The target was YigI, a medium/long-chain acyl-CoA thioesterase from Xanthomonadaceae. Its site was a patch of strands with exposed hydrophobic side chains, bordered by charged residues and a loop.

Target sequence: MTDAHAPAADFADRVRACFDLQPAMHLIGAELTRVDAGEVEIAMAHRDTLTQQHGFIHAGIVTTLVDSACGFAALSLMPAGSDVLSVEFKLNLLRPAAGTRFRAVGTVLKPGRTLMITRGDIFADQEGTSVLVATMLATMIRR

The starting design was a three-helix minibinder of 69 residues: GFDWDNPRAQEMVKKLIRVLKREGMEKEEVIRFLAEEAFEDLQDMGLVVGASEEEKEAFVEYLDDELDQ

Modelled complex:
Amino acid sequence: MTDAHAPAADFADRVRACFDLQPAMHLIGAELTRVDAGEVEIAMAHRDTLTQQHGFIHAGIVTTLVDSACGFAALSLMPAGSDVLSVEFKLNLLRPAAGTRFRAVGTVLKPGRTLMITRGDIFADQEGTSVLVATMLATMIRR
Amino acid sequence: GFDWDNPRAQEMVKKLIRVLKREGMEKEEVIRFLAEEAFEDLQDMGLVVGASEEEKEAFVEYLDDELDQ
Repeated sequence: MTDAHAPAADFADRVRACFDLQPAMHLIGAELTRVDAGEVEIAMAHRDTLTQQHGFIHAGIVTTLVDSACGFAALSLMPAGSDVLSVEFKLNLLRPAAGTRFRAVGTVLKPGRTLMITRGDIFADQEGTSVLVATMLATMIRR
Repeated sequence: GFDWDNPRAQEMVKKLIRVLKREGMEKEEVIRFLAEEAFEDLQDMGLVVGASEEEKEAFVEYLDDELDQ
């Protein structure tokens, strides 16, 4: 199979290896909770050191989590040996980032040989419910 | 042909150039990569219309001009 959009058999291992090597994921306490072809979930627990002055997760931390989920989702569809880079993204903050745990889901909307359009959604766990707190549209490039 | 007046296409191409140069690519390498690897994706995204060799050459000229700035 030579289709550039088809995932290689070891894509999940490659995504996990990349995740494990990123110091920023360790810094924010992120864990890789699901890797599917074109869709990746990463999560982190609330910590006071991640918050802005009113106790909500800082928008920059939200960005770090969801941008990473988008990048890993794109990487899962790329050939072995590929690097992924963000070209652009826009984050829309929808609700206060309040909760005990945050999950970012990155999804490839439009795969390509070199460019991929992705969406990232981040949810906060609030007393048994899951609330969408931000969404991102991002362009990723394969190198 | 390539839509030289399309600001969305121009913005995307400028961003692609910045990312690739930041990764250490020289001018000729950036042009080759974008013309050979990304052109088809740009067409699929609706940022470039037409597939003729003339349109690809016009894209290469655009890239050459942008990289000289």

The binder's first helix lay across target Leu85, Val87 and Glu88, while its second met the target's Gly112–Thr114 loop and the adjoining Leu115 and Ile117. All structures and binding outcomes here came from prediction, and none was measured.

## Variant 1: positions 20 and 36

The binder received phenylalanine in place of Leu20, which grazed target Ile141, and aspartate in place of Glu36, whose backbone hydrogen-bonded to target Arg113. It was predicted to bind more weakly than the starting design. Phe20 packed against target Leu85 and Ile141, and contacts formed elsewhere, but Asp36 lost the hydrogen bond. That loss, or aspartate's poorer fit in a helix, may have outweighed the added packing.

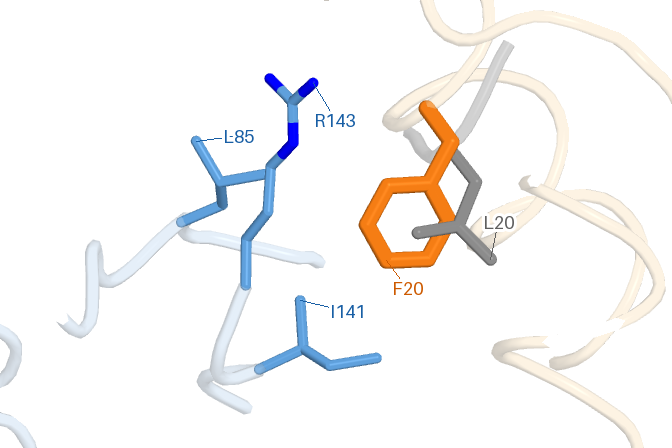
Phenylalanine (orange) in place of Leu20 (gray), with target Leu85, Ile141 and Arg143 (blue). Throughout, dashed lines are the polar contacts of just the one model drawn; a bond that most other predictions lack is treated as absent in the text.

## Variant 2: positions 20 and 40

Next came valine in place of Leu20 and threonine in place of Glu40, residues that only brushed target Ile141 and Arg113, respectively. The pair was predicted to be damaging. No reliable pose emerged, but both new side chains are beta-branched and may have strained their helices.

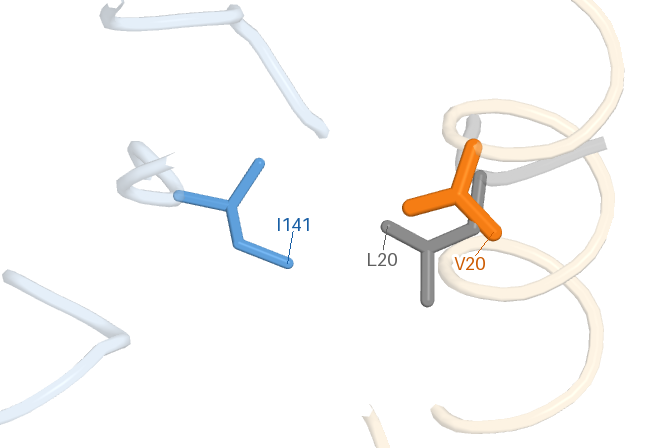
Valine in place of Leu20, with target Ile141.

## Variant 3: positions 20 and 37

Alanine in place of Leu20, near target Ile141, accompanied asparagine in place of Glu37, which formed salt bridges with target Arg113 and Arg142. This variant was predicted to bind worse. Its placement was uncertain, leaving lost charge pairing and lost hydrophobic bulk as possible causes.

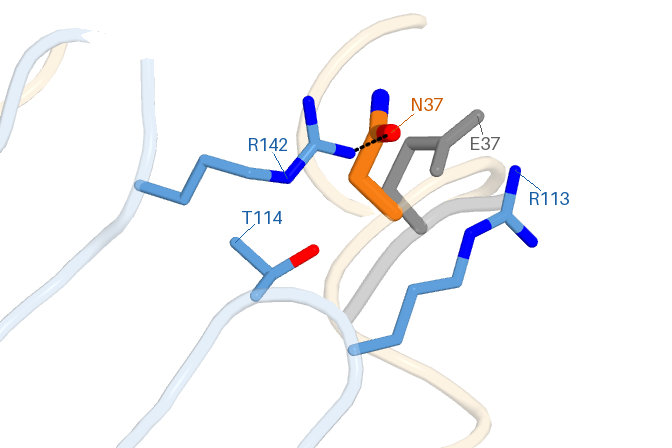
Asparagine in place of Glu37, with target Arg113, Thr114 and Arg142.

## Variant 4: positions 12 and 23

The first helix took asparagine in place of Met12, which rested on target Thr139, and tyrosine in place of Glu23, which touched target Leu85 and paired with Arg143. Predicted binding was far weaker, with no dependable pose. Removing a nonpolar contact and a salt bridge together may have loosened this helix's hold.

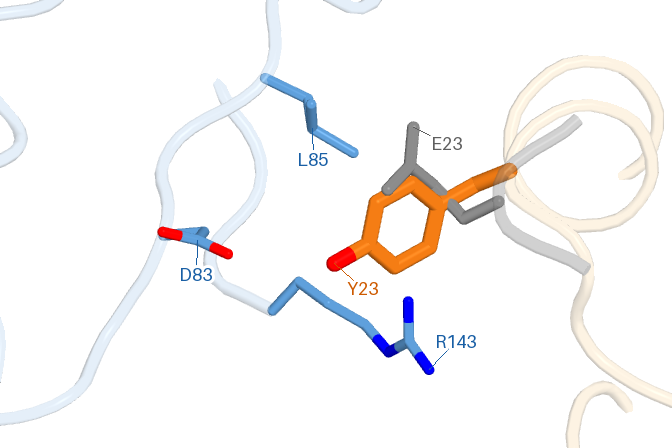
Tyrosine in place of Glu23, overlaid on the earlier pose, with target Asp83, Leu85 and Arg143.

## Variant 5: positions 43 and 52

This variant had lysine in place of Gln43 in the second helix and threonine in place of Ser52 in a loop. Neither original residue steadily touched the target. The replacements were predicted to be tolerated, without gain, and were not kept. The new residues also lacked steady contacts, which probably explains the result.

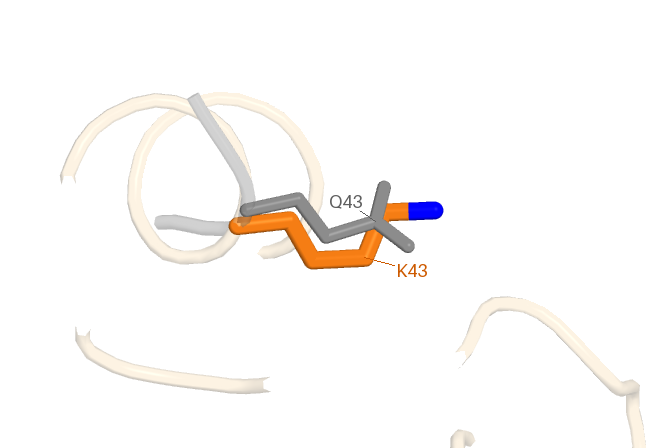
Lysine in place of Gln43, with no target residue nearby.

## Variant 6: positions 56 and 58

The third helix took valine in place of Lys56 and glutamate in place of Ala58, both off the interface. Predicted binding was about the same, presumably because neither new residue engaged the target. The starting design remained the best design so far.

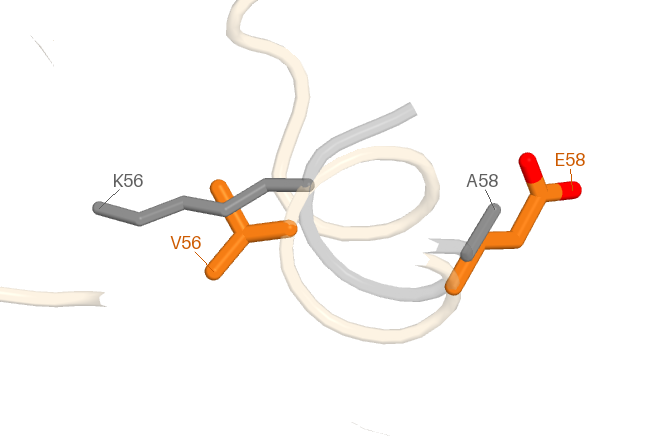
Valine in place of Lys56 and glutamate in place of Ala58, with no target residue nearby.

## Variant 7: positions 15 and 36

Valine in place of Lys15, the salt-bridge partner of target Glu88, was combined with aspartate in place of Glu36, beside target Arg113. The variant was predicted to bind more weakly and could not be placed reliably. Valine cannot pair with a carboxylate, though Asp36 may also have contributed.

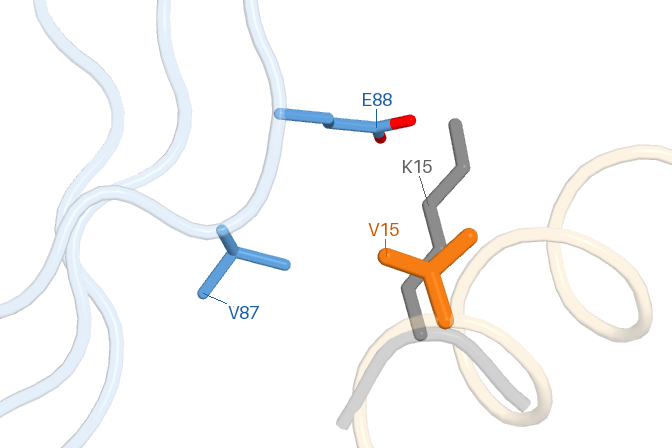
Valine in place of Lys15, with target Val87 and Glu88.

## Variant 8: positions 19 and 36

Aspartate in place of Glu36 returned, now with lysine in place of Val19, which sat against target Leu85 and Val87. The combination was predicted to be damaging. Lys19 still touched target Leu85 and hydrogen-bonded to the Ser86 backbone but left Val87, while Asp36 again lost the bond to target Arg113. Every variant carrying Asp36 fared worse, suggesting a shared cost, although it was never tried alone.

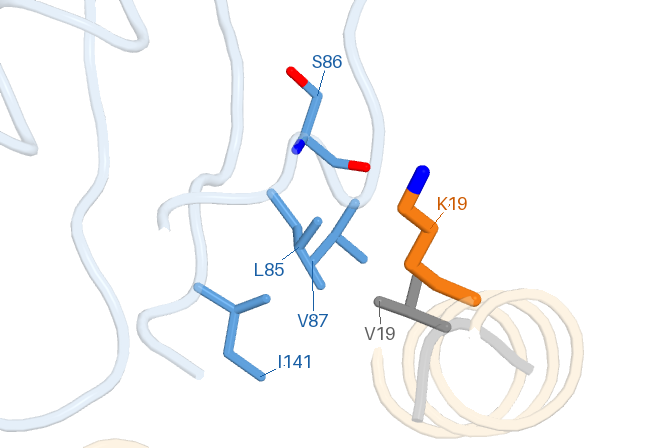
Lysine in place of Val19, with target Leu85, Ser86, Val87 and Ile141.

## Variant 9: positions 29 and 42

The second helix received threonine in place of Glu29, which skimmed target Arg143, and glutamine in place of Leu42, which lay against target Leu115. The design was predicted to bind far worse. No trustworthy pose was found, but a polar amide would plausibly be a poor partner for that leucine.

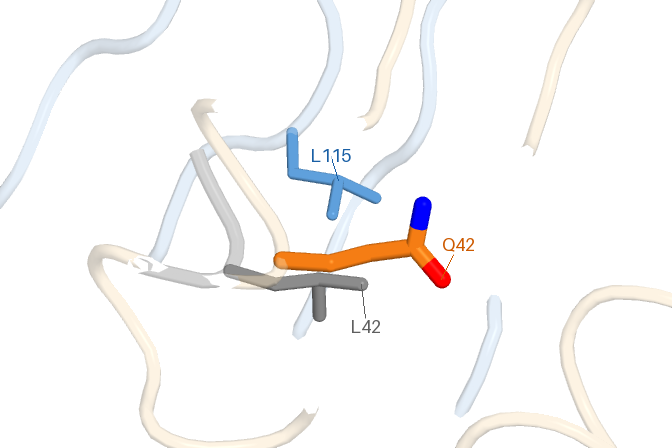
Glutamine in place of Leu42, with target Leu115.

## Variant 10: positions 41 and 42

Glutamate in place of Asp41 came with valine in place of Leu42. Both original residues contacted target Leu115, and Asp41 hydrogen-bonded to the target backbone at Arg113, Thr114 and Leu115. The replacements were predicted to be severely damaging, and the pose was unresolved. The longer acid may have fitted the loop poorly, and the shorter valine may have weakened the packing.

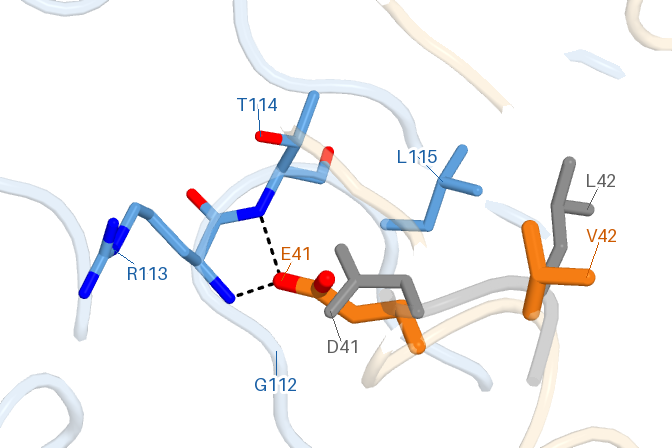
Glutamate in place of Asp41 and valine in place of Leu42, with target Gly112 through Leu115.

## Variant 11: positions 22 and 41

Glutamate in place of Asp41, at the target loop, was paired with asparagine in place of Arg22, which hardly reached target Ser86. Binding was predicted to be weaker, again without a reliable pose. Since Arg22 made so little contact, the longer acid was the likelier cause.

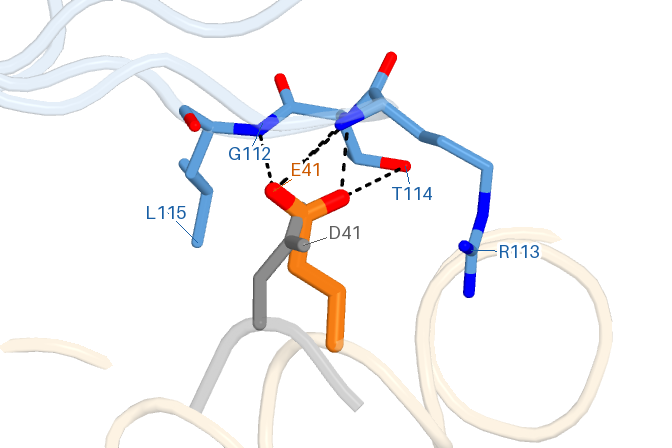
Glutamate in place of Asp41, with target Gly112 through Leu115.

## Variant 12: positions 15 and 38

This variant carried tyrosine in place of Lys15, which paired with target Glu88, and asparagine in place of Ala38, which lightly touched target Thr114. It was predicted to bind far more weakly. With its placement uncertain, a lost salt bridge and crowding near the target loop were only possible explanations.

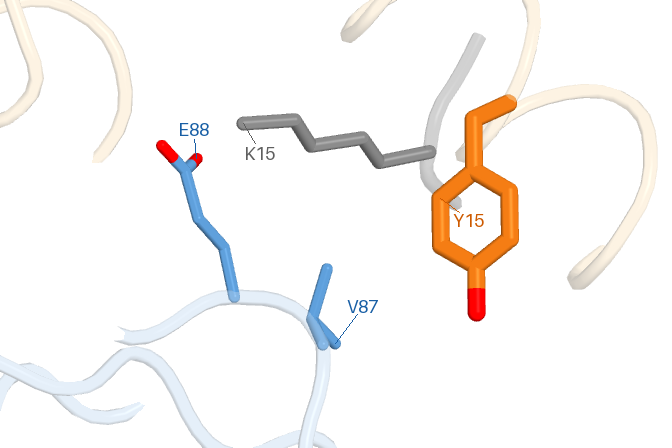
Tyrosine in place of Lys15, with target Val87 and Glu88.

## Variant 13: positions 37 and 56

The starting design next received arginine in place of Glu37, the partner of target Arg113 and Arg142, and phenylalanine in place of Lys56, off the interface. The variant was predicted to bind more tightly and became the best design so far, carrying both replacements forward.

Arg37 gave up the salt bridges but kept its backbone hydrogen bond to target Thr114, packed against that residue and hydrogen-bonded to the backbone of target Arg142. Binder Glu23 also took over from Met25 in packing against target Arg143. Arginine's reach to the backbone may have outweighed repulsion from target Arg142, although a contribution from Phe56, which made no steady contact, could not be excluded.

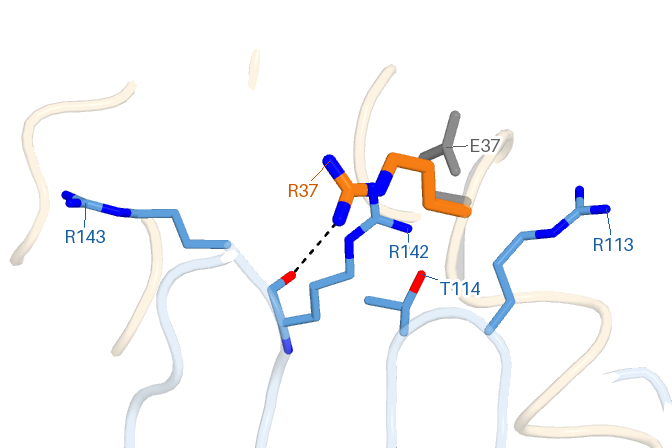
Arginine in place of Glu37, with target Arg113, Thr114, Arg142 and Arg143.

## Variant 14: positions 45 and 62

Phenylalanine in place of Met45, which leaned on target Ile117, came with glutamate in place of Tyr62, a third-helix residue without steady target contact. The pair was predicted to be strongly advantageous, and both were kept in the new best design so far. Phe45 spread across target Lys110, Leu115 and Ile117, while Glu62 stayed off the interface. The broad ring probably covered this surface, including lysine's nonpolar stem, better than methionine had, but the replacements were not tested separately.

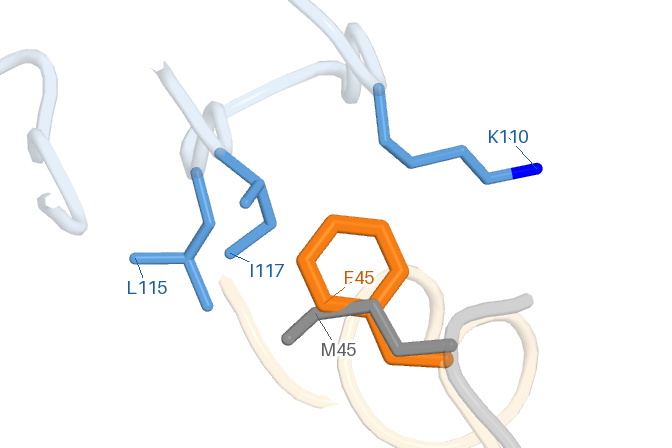
Phenylalanine in place of Met45, with target Lys110, Leu115 and Ile117.

## Variant 15: positions 37 and 41

The binder took glutamine in place of Arg37, which by now hydrogen-bonded to the backbone of target Arg142 and Arg143, and glutamate in place of Asp41 at the target loop. It was predicted to bind far worse than the best design so far. Gln37 traded those bonds for one to target Arg113. Glu41 kept the loop hydrogen bonds, but both it and binder Leu16 lost their packing against target Leu115. The longer acid may have preserved its bonds by nudging the binder off that leucine.

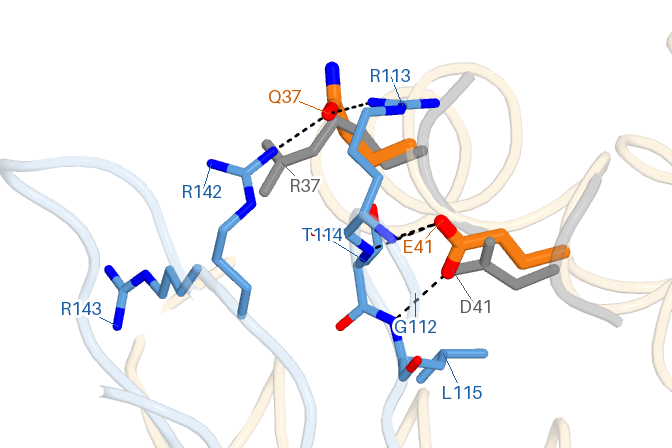
Glutamate in place of Asp41 and glutamine in place of Arg37, with target Gly112 through Leu115, Arg142 and Arg143.

## Variant 16: positions 15 and 41

Glutamate in place of Lys15, opposite target Glu88, was joined by leucine in place of Asp41, against the target loop. Predicted binding was much weaker, and no credible pose emerged. Glu15 would likely repel target Glu88, and a leucine side chain cannot accept the loop's hydrogen bonds.

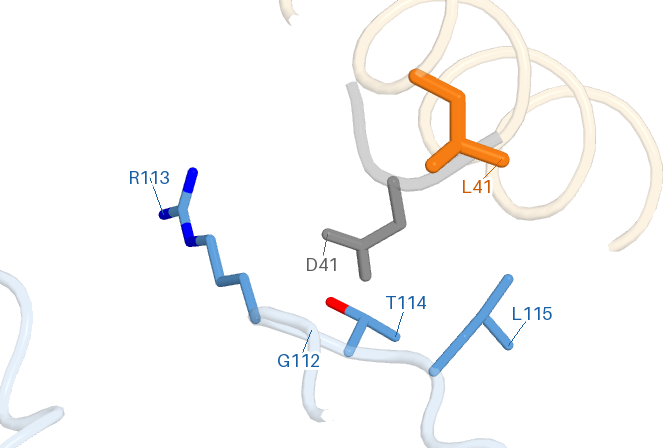
Leucine in place of Asp41, overlaid on the earlier pose, with target Gly112 through Leu115.

## Variant 17: positions 37 and 41

Histidine in place of Arg37 and serine in place of Asp41 changed side chains that both bonded to the target backbone. The replacements were predicted to be highly damaging. The pose was uncertain, but the shorter side chains may have failed to reach those partners.

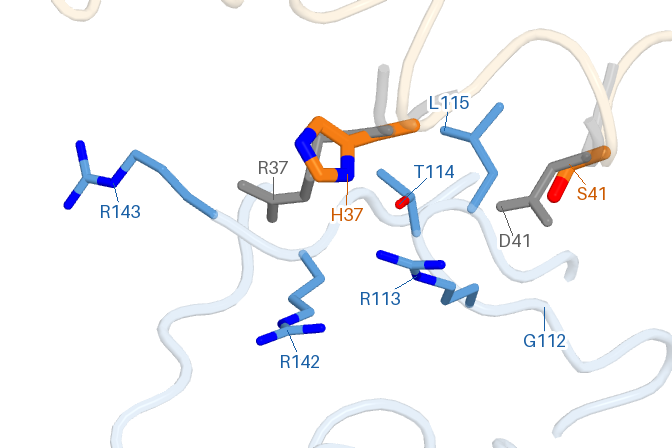
Serine in place of Asp41 and histidine in place of Arg37, with target Gly112 through Leu115, Arg142 and Arg143.

## What the predictions favored

The best design overall was variant 14, with Arg37, Phe45, Phe56 and Glu62. It had a confidently modelled interface and was predicted to bind far more tightly than the start.

Final sequence: GFDWDNPRAQEMVKKLIRVLKREGMEKEEVIRFLAERAFEDLQDFGLVVGASEEEFEAFVEELDDELDQ

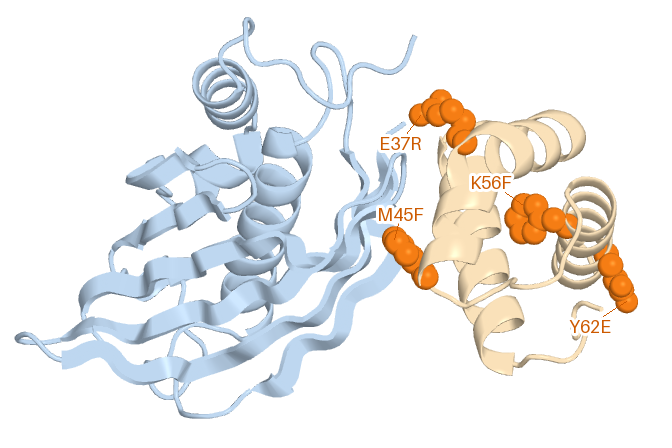
The final complex, with the target pale blue, the binder pale orange and the changed side chains as orange spheres.

Because replacements came in pairs, each position's role remained an inference. On the binder's second helix, the predictions favored a short carboxylate, Asp41, against the target loop, and a long hydrogen-bond donor, Arg37, reaching the backbone of target Arg142 and Arg143. They also favored nonpolar cover for target Leu115 from small Ala38, Leu42 and aromatic Phe45, whose ring extended to target Ile117 and Lys110. Binder Asp44 paired with that lysine.

On the first helix, the favored design set nonpolar Met12, Leu16 and Val19 against the strands, with Lys15 opposite target Glu88 and Glu23 opposite target Arg143. The predictions argued against replacing Asp41, even with glutamate, removing the positive charge at 15, putting polar residues at 12, 19, 38 or 42, and shortening Glu36 to aspartate.